Designing an antibody Fv against a Pseudomonas DUF1652 protein

The target was a DUF1652 domain-containing protein from Pseudomonas: MEIPYPLFKELVEDEFQGMSCHCALNQDRTATLAFRLNDPKRTAYEIPAIDFASASYWDLSLLIIDLRNHLEAVEAHASLRLSA

The starting Fv, with heavy (HC) and light (LC) chains each numbered sequentially: VH: DVQLQESGPSLVKPSQTLSLTCSVTGDSITFNSWSWIRKFPGNRLEYMGYVFYKDFTDYNPSLKSRISITRDTSKNQYYLDLNSVTTEDTATYYCANAPQMYWGQGTLVTVSA VL: DIVLTQSPATLSVTPGNSVSLSCRASQSVGYYVHWYQQKSHESPRLLIKYASESISGIPSRFSGSGSGTDFTLSINSVETEDFGMYFCQQTRSGTITFGGGTKLEIK

The two are predicted to dock like this:
Amino acid sequence: MEIPYPLFKELVEDEFQGMSCHCALNQDRTATLAFRLNDPKRTAYEIPAIDFASASYWDLSLLIIDLRNHLEAVEAHASLRLSA
Amino acid sequence: DVQLQESGPSLVKPSQTLSLTCSVTGDSITFNSWSWIRKFPGNRLEYMGYVFYKDFTDYNPSLKSRISITRDTSKNQYYLDLNSVTTEDTATYYCANAPQMYWGQGTLVTVSA
Amino acid sequence: DIVLTQSPATLSVTPGNSVSLSCRASQSVGYYVHWYQQKSHESPRLLIKYASESISGIPSRFSGSGSGTDFTLSINSVETEDFGMYFCQQTRSGTITFGGGTKLEIK
């Protein structure tokens, strides 16, 4: 089974809308995700080249969990830098 | 912390429908796959199926004529309905998220006249 | 369906020694194999995803390897808390399936 790009885009943008997630399709048919961080000195964070098409719905669920964990770590690191 | 809890009857008669509920706390069920897995006597595990974002489902073909997995995102619950059960459906039933990082404690369902 | 054959069915080991558990698929599943542990009276827990990827909170003595049809879960220096059942699972496509399990027990 191959995951349609529109379904993947809707899933990630809905899941991460609190971070203004934007999903764009690359020429090689991978996806790039862009996020806005809660750091006024950093306006964007990107995760390039996600191969969504060969994934099952199962794999997408794992990807979502992994993305949440990764983004939480990125924001925690940025928050530590901002503490006085 | 994500927690899953199965609930439903522990005894079901042959030919009836087995209906279970999984209540999820600590995460919304909207965006991931939410699974039912059963363990037969003798430690054999069977993946039954899952419900995914936008109510897409994927069922074990051996169960496809009898199984329904649905969800209610407003209650943060998802459900198993297994029709026309026989004694061969006696098992411990688990709910779990898609990567099976979080499993319920399991509920034993016995199918007996 | 893709059949996963786990061997041995039972593995007896003295704590402190290392072991390897085998999972073989009836056809290629790429790296789409995951490993679970289930101790007595507990629910399964995920140890390794995608053949070799670590899981946060799982002791580093657990590692996985393989691709295609042959997969191995390795436990370096087995501890008494590691005894129980171990299952592999494939998620490549089609019907998701589990192996029959390996029981790890004290020698």
């Amino acid at each position: 089974m191959e995951i349609p790009y529109p379904l993947f885009k809707e899933l990630v943008e809905d899941e991460f809308q609190g971070m203004s997630c934007h999903c764009a399709l690359n020429q090689d048919r991978t996806a790039t995700l862009a996020f806005r961080l809660n750091d006024p000195k950093r306006t964007a964070y990107e995760i390039p080249a996600i191969d969504f098409a060969s994934a099952s719905y199962w794999d997408l669920s794992l990807l979502i969990i992994d993305l949440r964990n990764h983004l939480e770590a990125v924001e925690a690191h940025a928050s530590l830098r901002l503490s006085a | 912390d994500v927690q899953l809890q199965e609930s439903g009857p522990s005894l079901v008669k042959p030919s009836q429908t087995l209906s279970l509920t999984c209540s999820v706390t600590g995460d919304s069920i909207t965006f991931n796959s939410w699974s039912w897995i059963r363990k037969f006597p003798g430690n054999r595990l069977e993946y039954m199926g899952y419900v995914f974002y936008k109510d897409f489902t994927d069922y074990n073909p051996s169960l496809k004529s009898r199984i329904s997995i649905t969800r209610d995102t407003s209650k943060n619950q998802y459900y198993l309905d297994l029709n026309s059960v026989t004694t061969e459906d006696t098992a411990t039933y688990y709910c779990a998220n898609a990567p099976q990082m979080y499993w319920g404690q399991g509920t034993l369902v016995t199918v007996s006249a | 369906d893709i059949v996963l054959t786990q061997s041995p069915a039972t593995l007896s080991v003295t704590p402190g020694n290392s072991v390897s558990l085998s999972c073989r698929a009836s056809q290629s599943v790429g790296y789409y194999v995951h490993w679970y542990q289930q101790k007595s009276h507990e629910s399964p827990r995920l140890l390794i995803k995608y053949a070799s990827e670590s899981i946060s909170g799982i002791p580093s003595r657990f590692s996985g390897s393989g691709s295609g049809t042959d997969f191995t879960l390795s436990i370096n220096s087995v501890e008494t808390e590691d005894f129980g059942m171990y299952f592999c699972q494939q998620t490549r496509s089609g019907t998701i399936t589990f192996g029959g399990g390996t029981k790890l027990e004290i020698k």

All structures and outcomes here came from a predictive model, and none was checked by experiment.

The first step combined HC F52Y and F56M with LC T91S, and the modelled interface deteriorated. In the parent, HC Phe52 lay against target Tyr57 and Leu60, HC Phe56 against target Leu7 and Tyr57, and LC Thr91 against target Trp58. An added hydroxyl, a lost ring or a lost methyl could each disturb such hydrophobic contacts, but the mutant could not be placed reliably enough to tell. The starting design remained the parent.

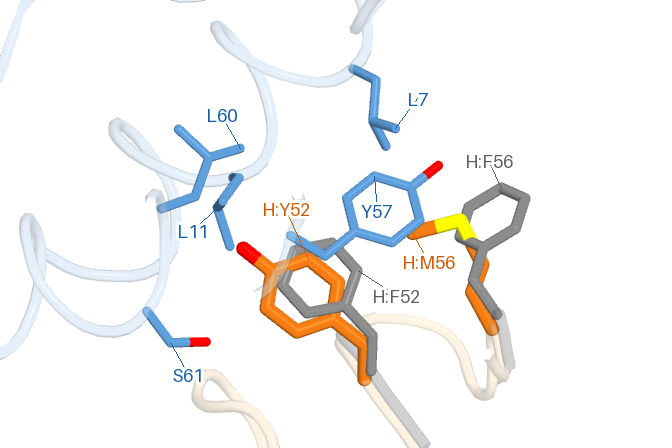
HC F52Y and F56M near target Leu7, Tyr57 and Leu60, with old side chains in gray, new ones in orange and target residues in blue. Dashes in these pictures mark polar contacts in a single prediction; some don't hold up in repeat predictions, and the text doesn't count them.

Step two, HC F31R with N32G, came out behind in the prediction. HC Phe31 had covered target Leu11, Asp14 and Glu15, while HC Asn32 met target Ser61. Arginine might seem a natural partner for the acidic residues, but it gives up the ring over the leucine, and glycine may loosen CDR-H1. With the binding position again uncertain, these were only possibilities, and the parent stayed.

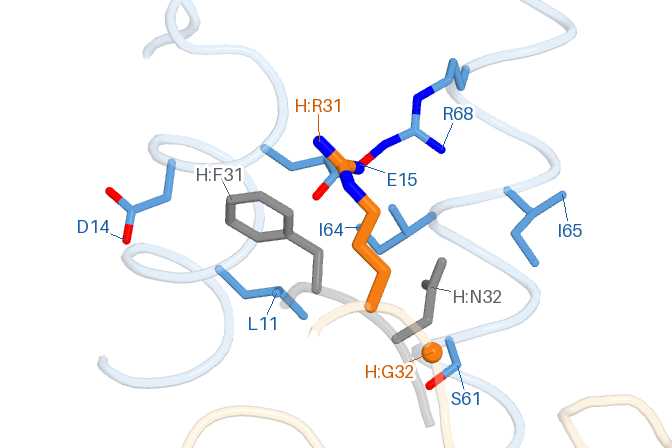
HC F31R and N32G with target Leu11, Asp14, Glu15 and Ser61.

With HC S33L, HC F56I and LC G94N in step three, predicted affinity increased greatly. HC Ser33 had used its hydroxyl to hydrogen-bond to the target around Tyr57 and Ser61. Leucine instead lay against target Tyr57 and Trp58, keeping the backbone hydrogen bond to Ser61. HC Ile56 retained the contacts with target Leu7 and Tyr57, and LC Asn94 reached target Met1, where glycine had made no lasting contact. HC Asn32 drew away from target Ser61, and LC Lys49 lost its salt bridge to target Asp66. Burying leucine against aromatic rings is a plausible source of the gain, although no mutation was isolated. All three were carried forward.

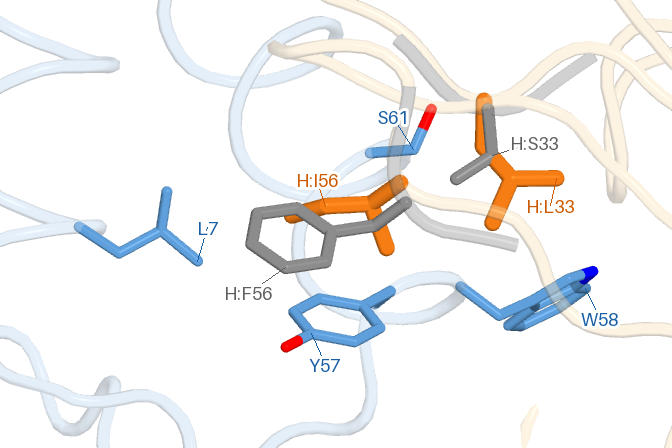
HC S33L and F56I with target Leu7, Tyr57, Trp58 and Ser61.

Step four paired HC F31K with P99A and was computed to be strongly unfavorable. Lysine only grazed target Glu15, abandoning the phenylalanine's contacts with Leu11 and Asp14. HC Ala99, in CDR-H3, kept target Leu62 and made a backbone hydrogen bond to Ser61, but lost Trp58. The salt bridge from HC Asp27 to target Arg68 also went, as did the hydrogen bond from HC Leu33. Charge seemed a poor substitute for the ring, though the proline change may have contributed. Neither was kept.

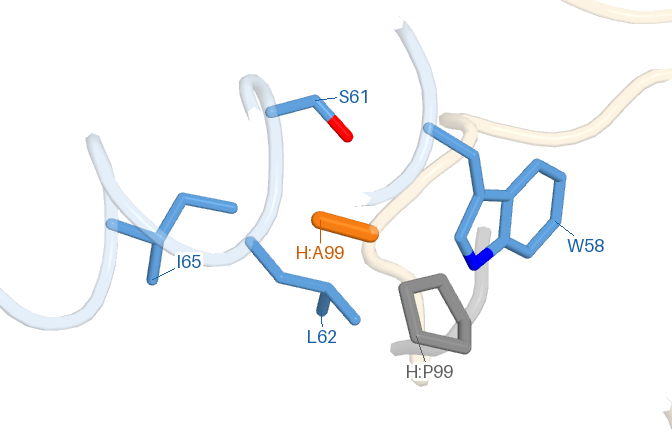
HC P99A beside target Trp58, Ser61 and Leu62.

In step five, HC P99A with LC I96L fell far behind the parent in the prediction. This time alanine retained both of the proline's partners, target Trp58 and Leu62, but LC Leu96 scarcely reached the tryptophan that isoleucine had rested against. HC Leu33 and Ala98 also lost their packing with it, although Ala98 gained a backbone hydrogen bond there. The pocket around target Trp58 appeared sensitive to side-chain shape, and the parent was retained.

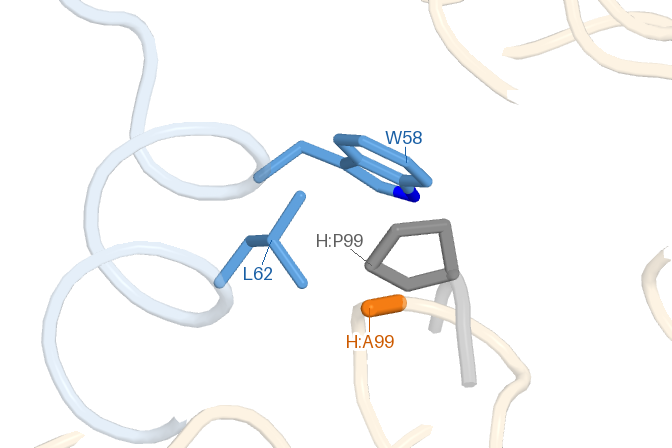
HC P99A with target Trp58 and Leu62.

HC F31Y and P99A, the sixth step, underperformed in silico. Tyrosine covered target Leu11, Asp14 and Glu15 as phenylalanine had, and alanine still met target Trp58 and Leu62. The visible loss was again between HC Leu33 and target Trp58. Proline restricts the backbone, so removing it may have relaxed the pocket, but a cost from the new hydroxyl could not be excluded. The pair was dropped.

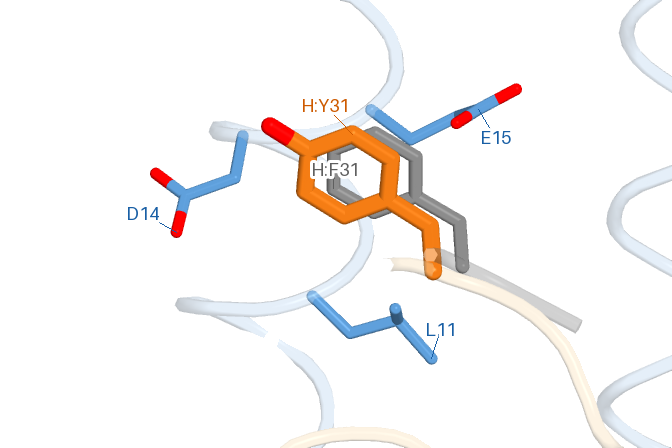
HC F31Y with target Leu11, Asp14 and Glu15.

Step seven introduced HC N32Q and Y53M, and the modelled interface improved. HC Tyr53, in CDR-H2, had lain along target Leu7, Glu10 and Leu11, hydrogen-bonding to Asp14 and the Glu10 backbone. Methionine gave up those bonds and sat against target Leu11 and Ile64. HC Phe31 traded target Leu11 and Asp14 for Ile64 and Ile65, and gained a backbone hydrogen bond to Ser61 as HC Leu33 lost its own. HC Gln32, like the asparagine, made only glancing contact. The new hydrophobic packing may have compensated for the lost bonds, and this design became the parent.

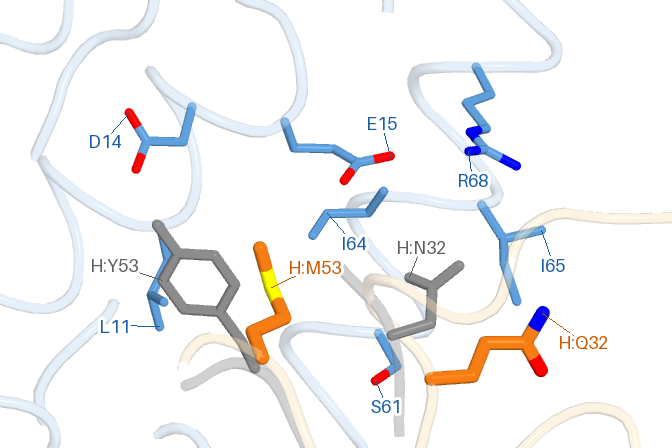
HC Y53M and N32Q among target Leu11, Asp14, Ser61, Ile64 and Ile65.

For step eight, LC Y32H with T91L, predicted affinity decreased sharply. LC Tyr32 had contacted target Trp58 and Asp59 and hydrogen-bonded to the aspartate, whereas the shorter histidine hardly reached Asp59. LC Leu91 still met target Trp58, though with more bulk than threonine. Across the interface, HC Phe31 lost its contacts with target Ser61, Ile65 and Arg68. Either poor reach or crowding could have shifted the Fv, and the parent was unchanged.

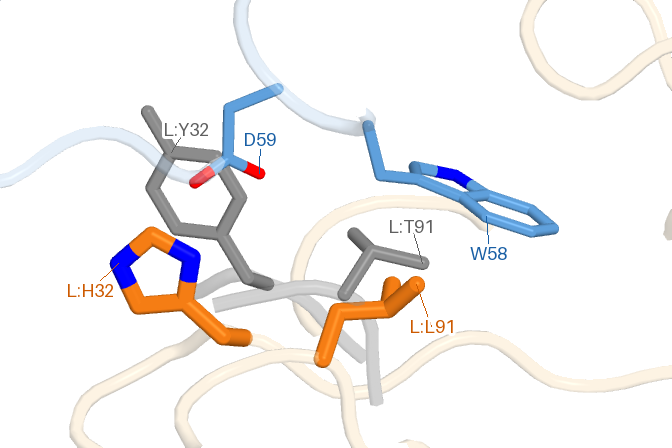
LC Y32H and T91L at target Trp58 and Asp59, with the old binder superimposed on the new pose.

Step nine, HC L33N with A98G, was computed to be highly unfavorable. Both original residues had rested against target Trp58, and the mutations made one polar and removed the other's side chain. That would be expected to strip nonpolar surface from around the indole, although the model found no dependable arrangement to confirm it. Both were discarded.

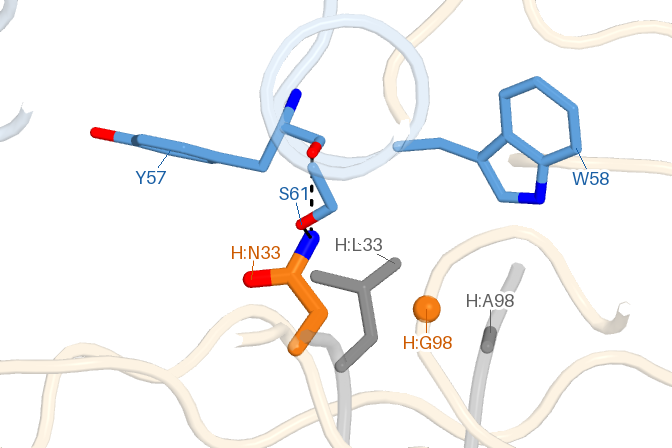
HC L33N and A98G near target Tyr57, Trp58 and Ser61.

The tenth step, the reversion HC M53Y together with LC Y32W, outperformed the parent in silico. Tyrosine recovered target Leu7 and Glu10 and the hydrogen bonds to Asp14 and the Glu10 backbone. HC Phe31 returned to target Leu11 and Asp14, leaving Ile64 and Ile65, and HC Gln32 now hydrogen-bonded to target Ser61. LC Trp32 kept the hydrogen bond to target Asp59, presumably through its indole NH, but not the packing with Trp58. This design became the parent. It differed from that of step three only by HC Gln32 and LC Trp32, so the net gain lay with one or both, and the earlier improvement need not have come from methionine.

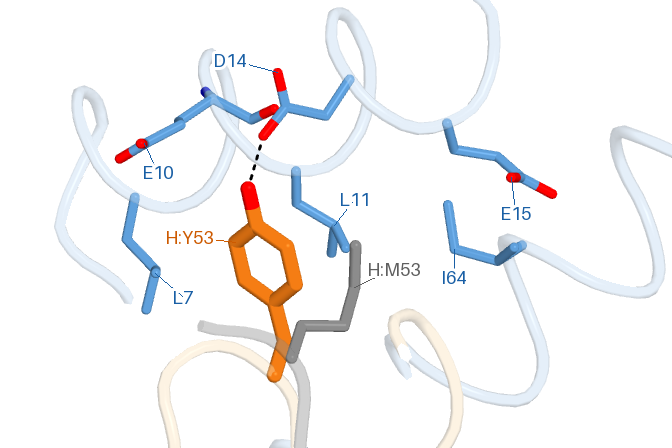
HC M53Y with target Leu7, Glu10, Leu11, Asp14 and Ile64.

When step eleven brought in HC N97Q and P99A, the modelled interface deteriorated. Glutamine brushed target Ile65 and Arg68, adding little to the asparagine's marginal contact. Alanine held target Leu62 but lost Trp58, as did neighboring HC Ala98, and HC Tyr53 lost its bond to the target Glu10 backbone. Every design containing P99A had fallen behind, which implicated the loss of proline, though it was never tested alone. The parent stood.

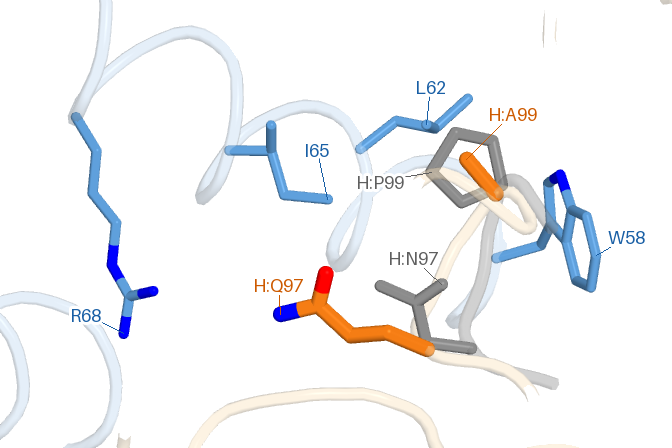
HC P99A and N97Q with target Trp58, Leu62, Ile65 and Arg68.

HC Y50F and F52P made up step twelve, which came out far behind in the prediction. HC Tyr50 and Phe52 had both leaned on target Tyr57, with Phe52 also reaching Leu60 and Ser61. The mutant's position was too uncertain to read contacts from. Proline seemed the likelier cause, since it removes a large ring and constrains the CDR-H2 backbone. Neither mutation went forward.

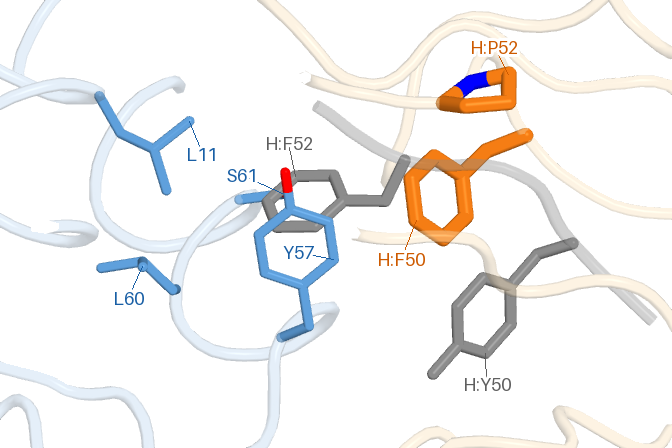
HC F52P and Y50F near target Tyr57, Leu60 and Ser61.

Step thirteen combined HC Y50F and Y53P with LC N94S, and predicted affinity decreased steeply. HC Phe50 preserved the contact with target Tyr57. HC Pro53, however, met only target Leu11 and made none of the tyrosine's hydrogen bonds. LC Ser94 no longer held target Met1, and HC Gln32 lost its bond to target Ser61. Unlike methionine earlier, proline found no new partner, which may explain part of the loss. The parent was kept.

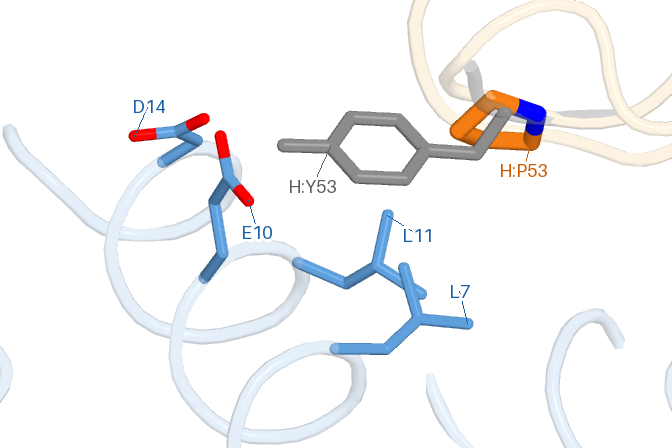
HC Y53P with target Leu7, Glu10, Leu11 and Asp14.

In step fourteen, HC L33Q, Y50F and Y53K underperformed by a wide margin in silico. HC Lys53 formed salt bridges with target Asp14 and Glu15 but left Leu7 and Glu10. HC Gln33 stayed against target Tyr57 and Trp58 without the backbone bond to Ser61, and HC Phe50 still met Tyr57. The links from HC Asp27 to target Arg68 and from HC Gln32 to target Ser61 disappeared. Exposed salt bridges often gain little over solvation, and these may not have repaid the lost ring and an amide against aromatic residues. All three mutations were set aside.

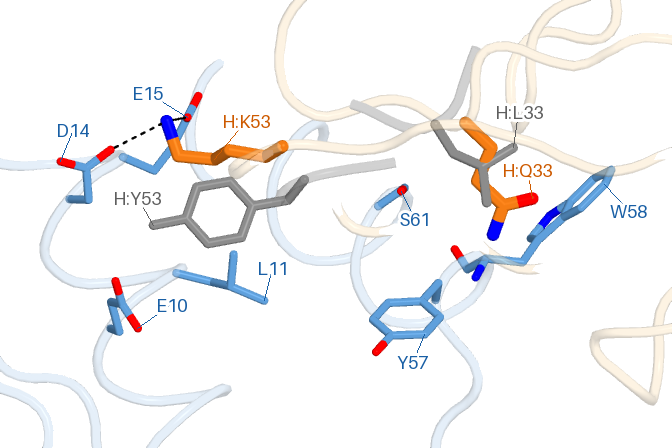
HC Y53K and L33Q with target Asp14, Glu15, Tyr57 and Trp58.

Step fifteen, HC F31Y and I56M with LC T91P, was computed to be very unfavorable. Each new residue kept its predecessor's target partners, so the direct contacts did not explain the result. Elsewhere, hydrogen bonds vanished between HC Tyr53 and the target Glu10 backbone, HC Gln100 and target Trp58, and LC Trp32 and target Asp59. A proline in CDR-L3 may have subtly reseated the target. The parent remained in place.

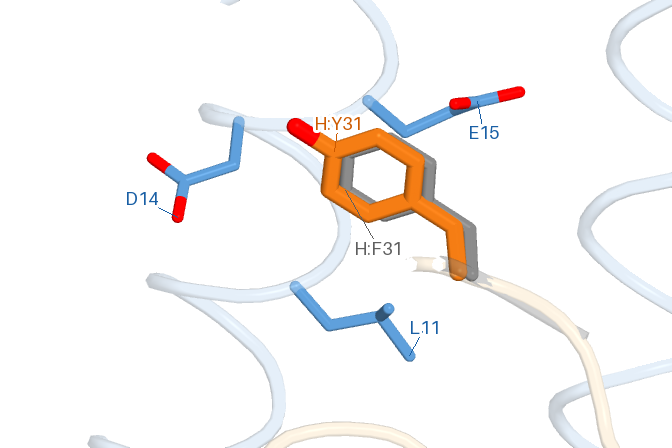
HC F31Y beside target Leu11, Asp14 and Glu15.

With HC P99M and LC H34Y in step sixteen, the modelled interface deteriorated markedly. Methionine kept target Trp58 and Leu62, while LC Tyr34 added Leu62 and a hydrogen bond to Asp59 to the histidine's contact with Trp58. The LC also picked up target Ala55, Ser56 and Asp66. Yet the same hydrogen bonds were lost as in step fifteen, suggesting that the larger side chains displaced the target from a better fit. The mutations were not adopted.

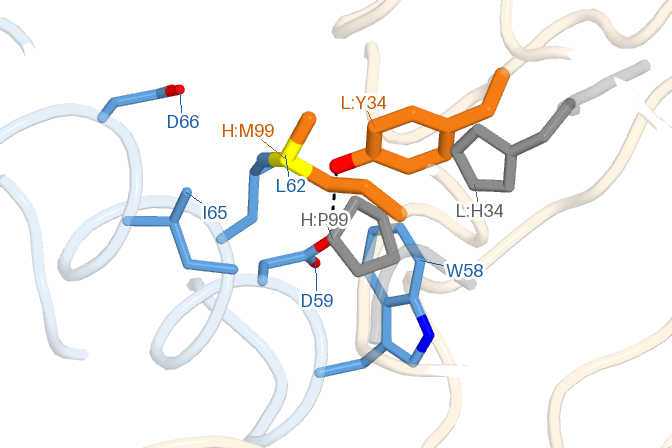
HC P99M and LC H34Y around target Trp58, Asp59 and Leu62.

The best design was therefore that of step ten, carrying HC N32Q, S33L and F56I and LC Y32W and G94N. It came out far ahead of the start in the prediction, with moderate confidence in its interface.

Its sequence was: VH: DVQLQESGPSLVKPSQTLSLTCSVTGDSITFQLWSWIRKFPGNRLEYMGYVFYKDITDYNPSLKSRISITRDTSKNQYYLDLNSVTTEDTATYYCANAPQMYWGQGTLVTVSA VL: DIVLTQSPATLSVTPGNSVSLSCRASQSVGYWVHWYQQKSHESPRLLIKYASESISGIPSRFSGSGSGTDFTLSINSVETEDFGMYFCQQTRSNTITFGGGTKLEIK

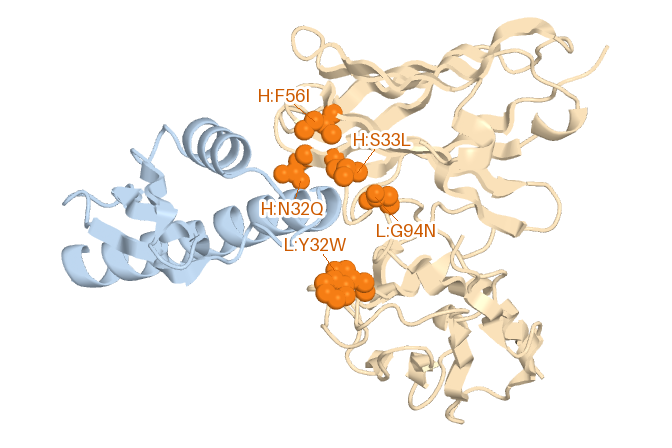
The final complex, with the target in pale blue, the binder in pale orange and side chains that differ from the start as orange spheres.

The predictions favored a close enclosure of target Trp58 by HC Leu33, Ala98 and Pro99 and LC His34, Thr91 and Ile96, with Pro99 also covering target Leu62. Beside it, target Tyr57 and Leu7 suited aromatic or branched hydrophobic side chains, supplied by HC Tyr50, Phe52 and Ile56. Target Leu11 and its acidic neighbors suited HC Phe31 and a tyrosine at HC 53, which combined packing with hydrogen bonds, although methionine was tolerated there. Polar partners completed the site: HC Gln32 for target Ser61, a large aromatic donor at LC 32 for target Asp59, and salt bridges from HC Asp27, HC Lys54 and LC Lys49 to target Arg68, Glu10 and Asp66, respectively.

The predictions disfavored designs that replaced HC Pro99 or LC Thr91, put an amide at HC 33, introduced proline into CDR-H2, or traded the rings at HC 31 and 53 for positive charge. Even conservative changes such as HC F31Y and Y50F appeared only in designs that fell behind. Since mutations always came in groups, these preferences were inferences, but together they favored snug hydrophobic packing around target Tyr57 and Trp58, with the surrounding hydrogen bonds left intact.